Engineer: The target is a plasmid stabilization protein from the Bacteroidota/Chlorobiota group.

Target sequence: MENGYKILWTDHALEELAETYDYLESNFSSKELRKLSREIASTLDITSMDPEIHPTADGFENIRRVVILTYNTLYYQIEGESIIILSFFSNRQNPDKRSF

Starting binder: GLMEEVRRLERLATRPERRGLRKFLRLMKKLIQKAIDAARRGDSDADDEAFRRTKKKFMAYFEQVKNKIENRLAREQ

In silico complex, binder last:
Amino acid sequence: MENGYKILWTDHALEELAETYDYLESNFSSKELRKLSREIASTLDITSMDPEIHPTADGFENIRRVVILTYNTLYYQIEGESIIILSFFSNRQNPDKRSF
Amino acid sequence: GLMEEVRRLERLATRPERRGLRKFLRLMKKLIQKAIDAARRGDSDADDEAFRRTKKKFMAYFEQVKNKIENRLAREQ
């Protein structure tokens, strides 16, 4: 029985997530960090079981996107039995600043 | 933000100072990964507190590295 796709984070995506955690901790409370963590976890659980549930990003055939709590977009691609998290992008940023 | 500051400091750092910045990034990435793993298991108030305490330590380390770089640059001017 398959337990879902393996989730792998790129260094870039982890750095972006670290930036967001730092922002939330500096400007809000640990409650907001926990909420973000749970929403990411829930999204990853769903995505690992059904990697094609989320739409492809405009202009890409192999990169998919899902919005997290309105303010961030998780970008990923499917490689074999793995999901590679390419970016955790702040929607407050200009789309031109995506690294992919 | 934090990553812009790290990138700025990397351009200004000596080789030993860059090693410190890379260590900070490695520690933060591991911490973030643990936070996500904990959330997938159904994290607790104890997990939140451990994360906050550990992050505070890593940010203090980053400030030490940043201060070394900036103090060196001030002396060189």

Analyst: All structures, and all verdicts on whether an edit strengthens, weakens or maintains binding, are computed rather than measured.

Engineer: What does K23→R/E70→I do to the binder?

Analyst: It brings a large predicted loss. Neither position, in helices 2 and 3 respectively, has a steady target contact beforehand, and the variant cannot be placed reliably on the target. The contacts don't explain this result.

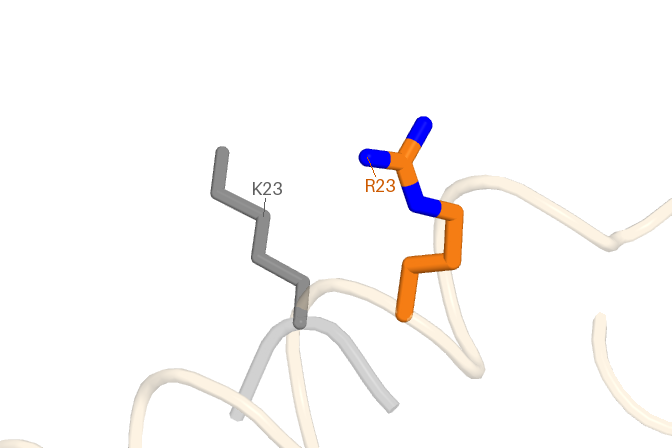
K23→R overlaid on the parent's pose, with the old side chain gray and the new one orange; target residues, otherwise blue, are too distant to appear. In every panel, a dashed line is a polar contact in that particular model; the text counts only contacts that most of the models share.

Engineer: How about M3→Y/R52→H?

Analyst: The predicted effect is negative. In helix 1, Y3 keeps methionine's contact with target E15 and backbone hydrogen bond to target E19, and adds packing against target A18 and E19. In helix 3, H52 hydrogen-bonds to target E25, which R52 only grazes. However, binder K29 loses its packing with target D11 and its salt bridge to target E15, which may outweigh those additions.

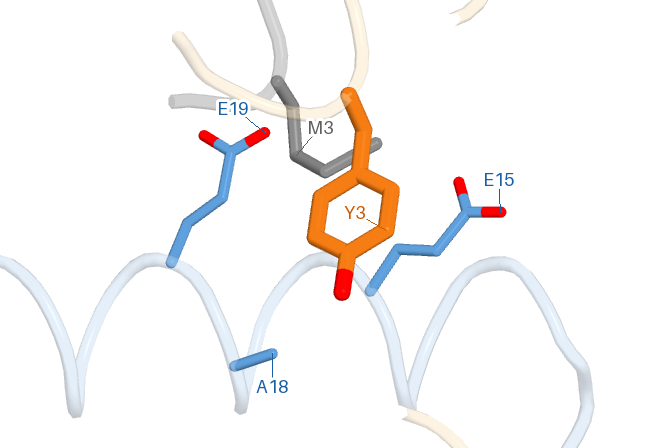
M3→Y beside target E15, A18 and E19.

Engineer: And D43→N/S44→Q, in the loop between helices 2 and 3?

Analyst: Predicted binding is essentially unchanged, so the starting design remains the parent. N43 gives up a salt bridge to target R34, while Q44 brushes target R34 and R38. That bridge seems dispensable, perhaps because binder D45 and D48 also pair with the same arginine.

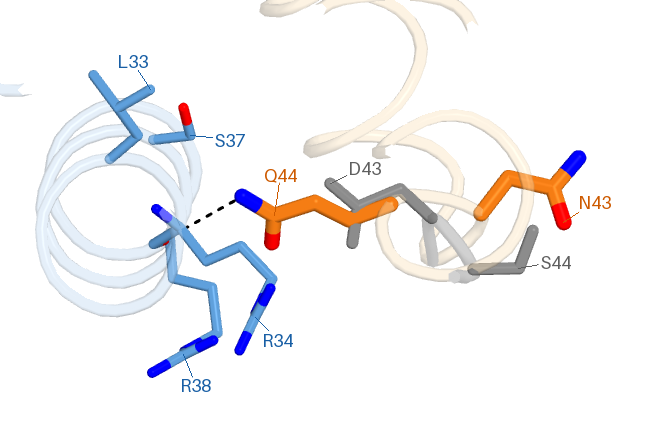
D43→N/S44→Q near target L33, S37, R34 and R38, with the parent overlaid on the variant's pose.

Engineer: What happens with L25→T/R40→I in helix 2?

Analyst: This is expected to be a much weaker binder, and it has no dependable pose. The parent's L25 hardly reaches target E15, but R40 lies against target A41 and pairs with target D45. Isoleucine cannot form that salt bridge, a possible cause, though the edits aren't separated.

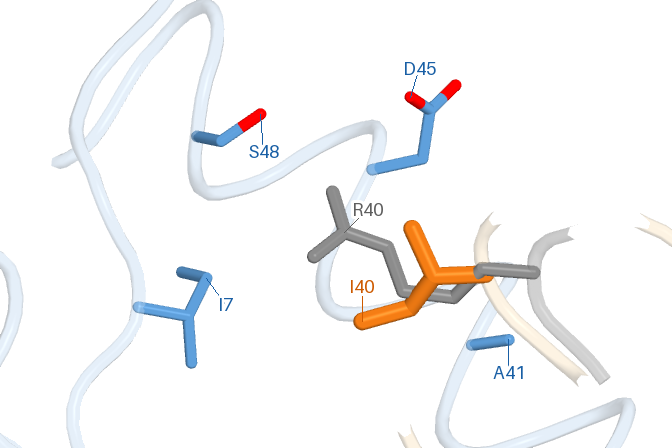
R40→I with target I7, A41, D45 and S48.

Engineer: What about I32→L/R52→N/K55→N?

Analyst: It is predicted to impair binding severely, leaving the placement uncertain. In the parent, I32 of helix 2 nestles against target L17, A18 and Y21, K55 of helix 3 bridges to target D22 and E25, and R52 is marginal. Reshaping a hydrophobic contact and removing positive charge near those acids could both contribute.

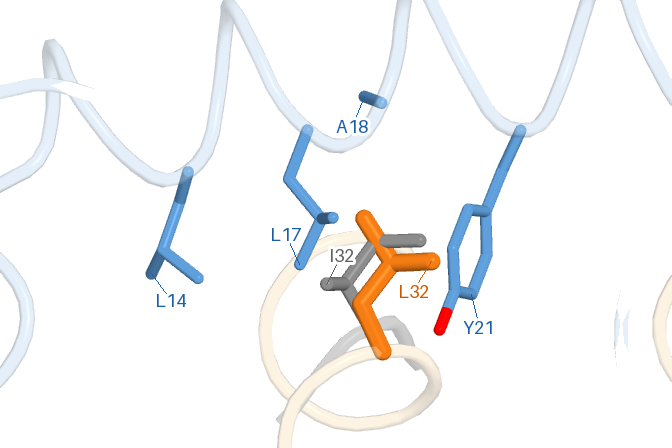
I32→L among target L14, L17, A18 and Y21.

Engineer: How does M3→F/L25→R fare?

Analyst: It gives a large predicted gain and becomes the parent. F3 keeps the backbone hydrogen bond to target E19 and extends packing from target E15 to A18 and E19. R25 replaces leucine's glancing contact with a salt bridge to target E15, while binder K29 loses its own bridge there. The broader ring, the complementary charge or both may be responsible.

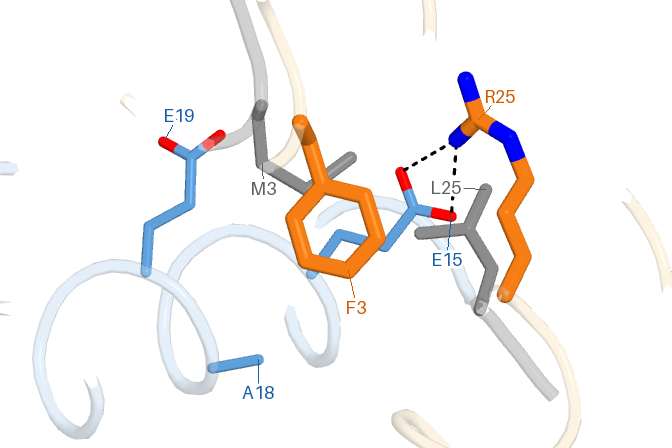
M3→F/L25→R facing target E15, A18 and E19.

Engineer: On that parent, what does F3→K/D43→S/F51→L do?

Analyst: The predicted effect is strongly negative, and no trustworthy pose emerges. D43 has no steady contact in this parent, so suspicion falls on removing the rings: F3 against target E15, A18 and E19, and helix 3's F51 against target Y21 and L33.

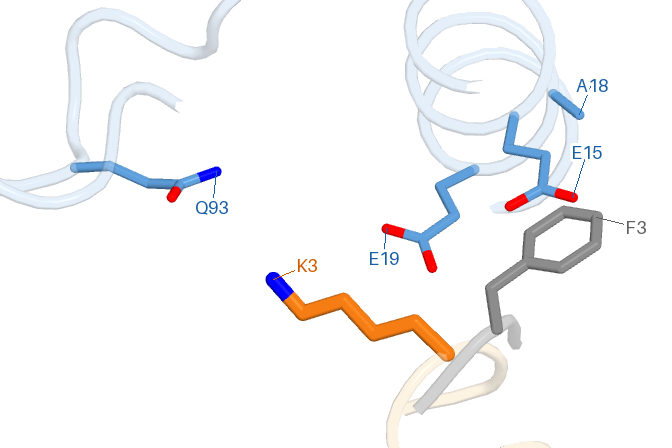
F3→K overlaid on the parent's pose, with target E15, A18, E19 and Q93.

Engineer: And F3→Y/I32→M/R40→M?

Analyst: Expected affinity holds about level, and the parent stays. Y3 and M32 keep their predecessors' partners. M40 loses the salt bridge to target D45 but rests against target A41, L44 and D45, suggesting that a long nonpolar chain does part of arginine's job. Binder K29 and K55 lose packing with target E15 and E25, respectively.

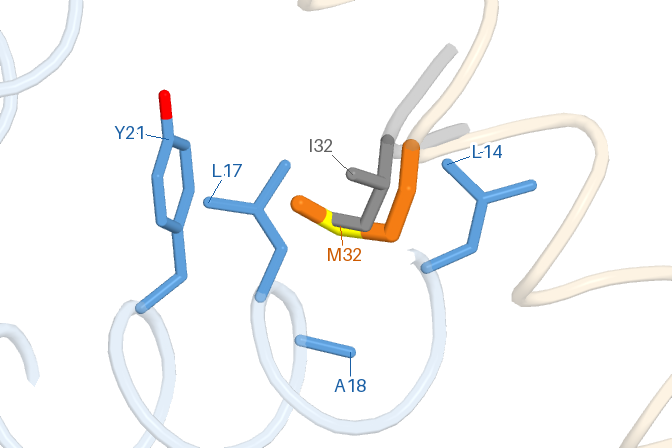
I32→M with target L14, L17, A18 and Y21.

Engineer: What comes of F3→K/I32→L/I36→Y?

Analyst: A large predicted loss, with no reliable placement. The parent's I36, in helix 2, fits against target W9, L17 and I40, where tyrosine may be too bulky. But the variant also removes the F3 ring and changes the branching at 32, edits already seen in other heavy losses, so blame is unresolved.

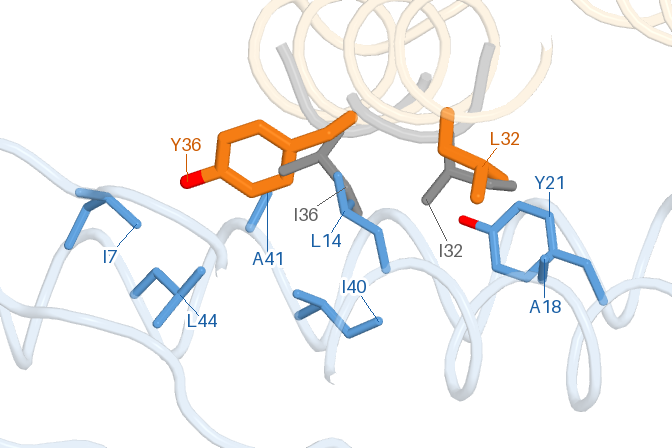
I32→L/I36→Y amid target I7, L14, A18, Y21, I40, A41 and L44.

Engineer: How about I32→Y/K55→N?

Analyst: This is expected to reduce affinity sharply. Y32 still meets target A18 and Y21 but loses target L17, perhaps because the ring fits poorly. N55 offers a hydrogen bond to target E25 in place of lysine's salt bridges to target D22 and E25. Either change could be costly.

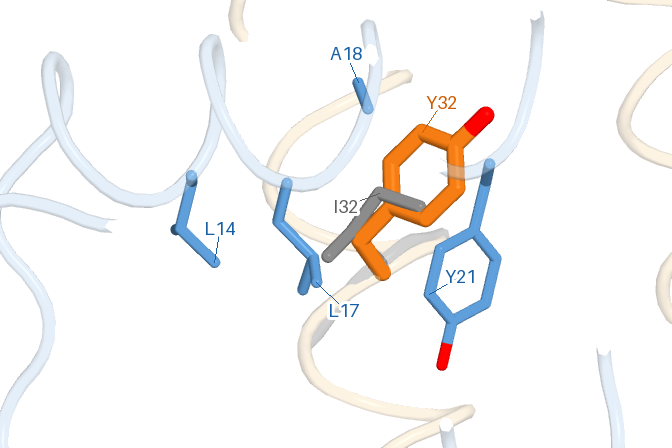
I32→Y beside target L14, L17, A18 and Y21.

Engineer: What does E4→D/F51→L do?

Analyst: It is expected to be a weaker binder. The smaller L51 loses phenylalanine's contacts with target Y21 and L33, and binder K55 stops packing against target D22. In helix 1, D4 puts negative charge close to target E19, which E4 only skims, so repulsion may contribute too.

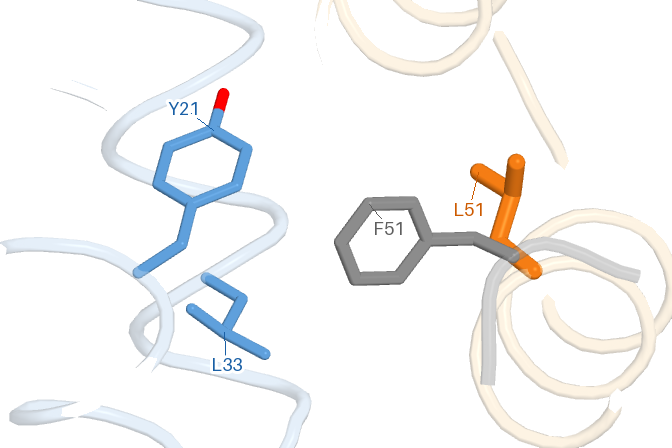
F51→L with target Y21 and L33.

Engineer: And F3→Y/D48→E?

Analyst: That pair is predicted to impair binding. Y3 retains phenylalanine's contacts, while E48 in helix 3 keeps the salt bridge to target R34 and adds a hydrogen bond to target S30. Neither site explains the decline, though binder K29 loses packing against target D11 and E15, which may matter.

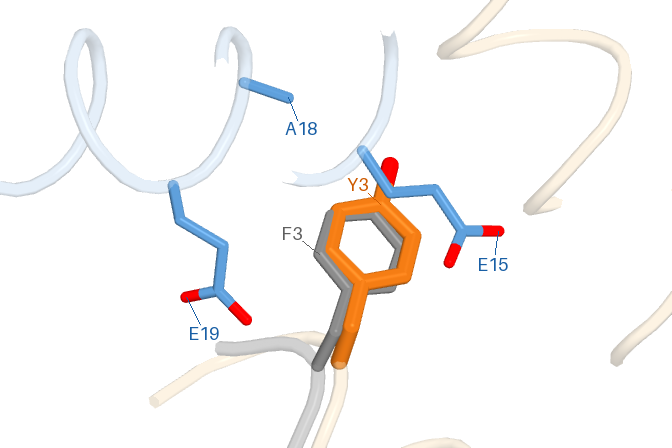
F3→Y next to target E15, A18 and E19.

Engineer: What about K29→M/A35→L/R40→E, all in helix 2?

Analyst: The predicted loss is large. M29 still touches target L14 and E15 but loses the salt bridge to target D11. E40 scarcely reaches target A41 and L44 and cannot pair with target D45. L35 gains packing against target Y21 as binder F51 loses it. New bridges from binder R7 and R52 to target E15 and E25 apparently fail to compensate.

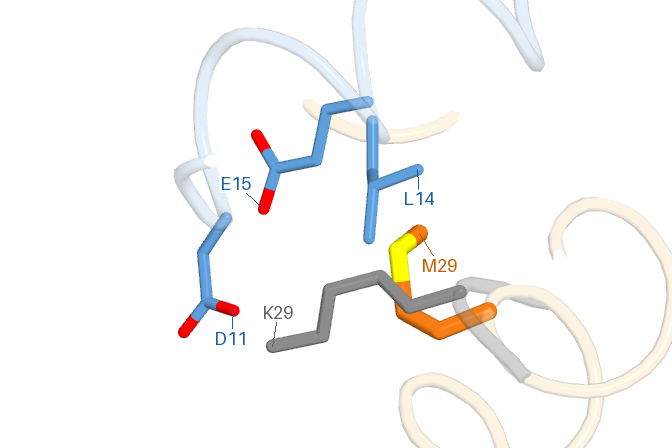
K29→M near target D11, L14 and E15.

Engineer: How does R25→E/D48→E/R52→W compare?

Analyst: Its predicted effect is negative. E25 on the binder turns a salt bridge with target E15 into a meeting of like charges, a plausible cause even though binder R7 and K29 now pair with that acid. E48 again reaches target S30, and the once marginal position 52 lays its tryptophan against target E25 and L33, without a net benefit.

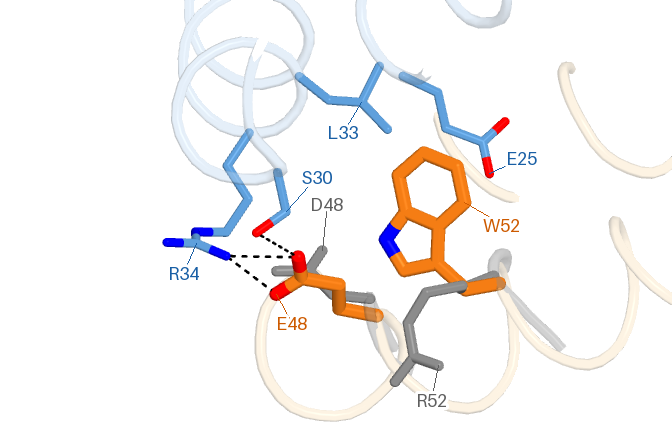
D48→E/R52→W with target E25, S30, L33 and R34.

Engineer: What happens with M28→R/D43→G/F51→Y?

Analyst: It is expected to reduce affinity greatly. Position 28 in helix 2, previously without a steady contact, now touches target A18 and bridges to target D22. Meanwhile binder F3, K29 and R40 lose packing with target A18, E15 and L44, respectively, and Y51 keeps target Y21 but loses L33. R28 may crowd the interface, or G43, still out of contact, may loosen the loop.

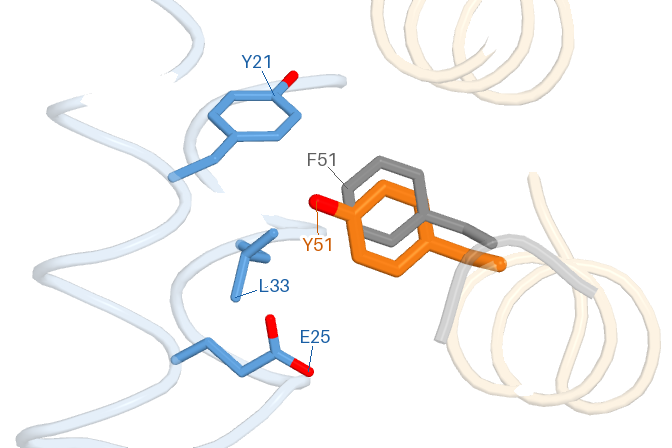
F51→Y beside target Y21, E25 and L33.

Engineer: And K29→R/F51→Y/I69→V?

Analyst: This is expected to enhance affinity greatly, and its edits are carried forward. R29 keeps lysine's packing with target D11, L14 and E15, but bridges to both acids rather than D11 alone. Y51 retains target Y21 and L33 here, and position 69 in helix 3 stays out of contact. Binder L2 gains packing with target D22, while binder K55 loses it with target E25. Arginine's broad charged group is a plausible explanation, but no variant isolates it.

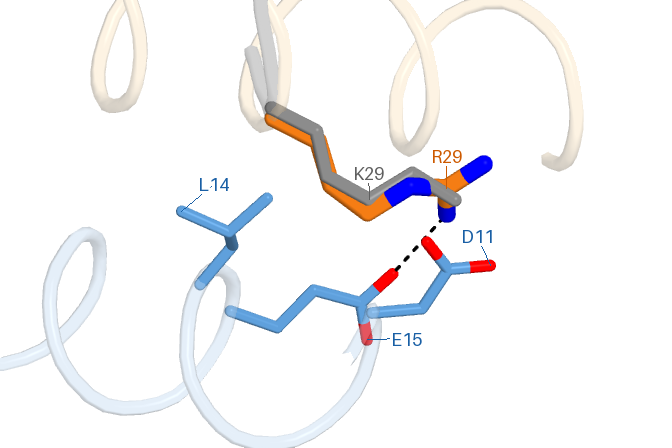
K29→R facing target D11, L14 and E15.

Engineer: Which design ranks highest overall?

Analyst: That one, carrying M3→F/L25→R/K29→R/F51→Y/I69→V. It has a confidently modelled interface and is expected to be a much stronger binder than the start.

Final binder: GLFEEVRRLERLATRPERRGLRKFRRLMRKLIQKAIDAARRGDSDADDEAYRRTKKKFMAYFEQVKNKVENRLAREQ

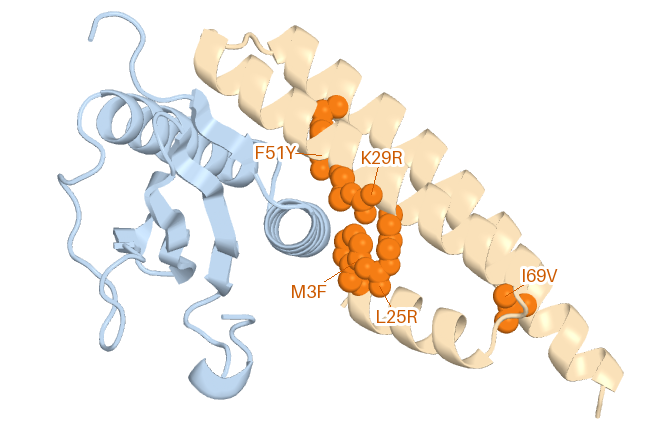
The final complex, with the target pale blue, the binder pale orange and side chains that differ from the start as orange spheres.

Engineer: So what does this target want from a binder?

Analyst: The predictions favor a hydrophobic center bordered by complementary charges. Binder I32 and I36 cover target W9, L17, A18 and Y21, and methionine appears tolerated at 32. Rings flank them: binder F3 over target E15, A18 and E19, and binder Y51 or F51 against target Y21 and L33. The backbone at binder positions 2 and 3 hydrogen-bonds to target E19.

Around that center, they favor binder R25 and R29 facing target E15 and D11, binder K55 facing target D22 and E25, and binder D48 facing target R34. Binder position 40 seems to suit a long side chain, arginine or possibly methionine, along target A41, L44 and D45.

They disfavor binders with acids at 25 or 40, lysine at 3, leucine or tyrosine at 32, tyrosine at 36, leucine at 51, or neutral replacements at 29 and 55. Because every variant combines edits, each of these preferences is an inference.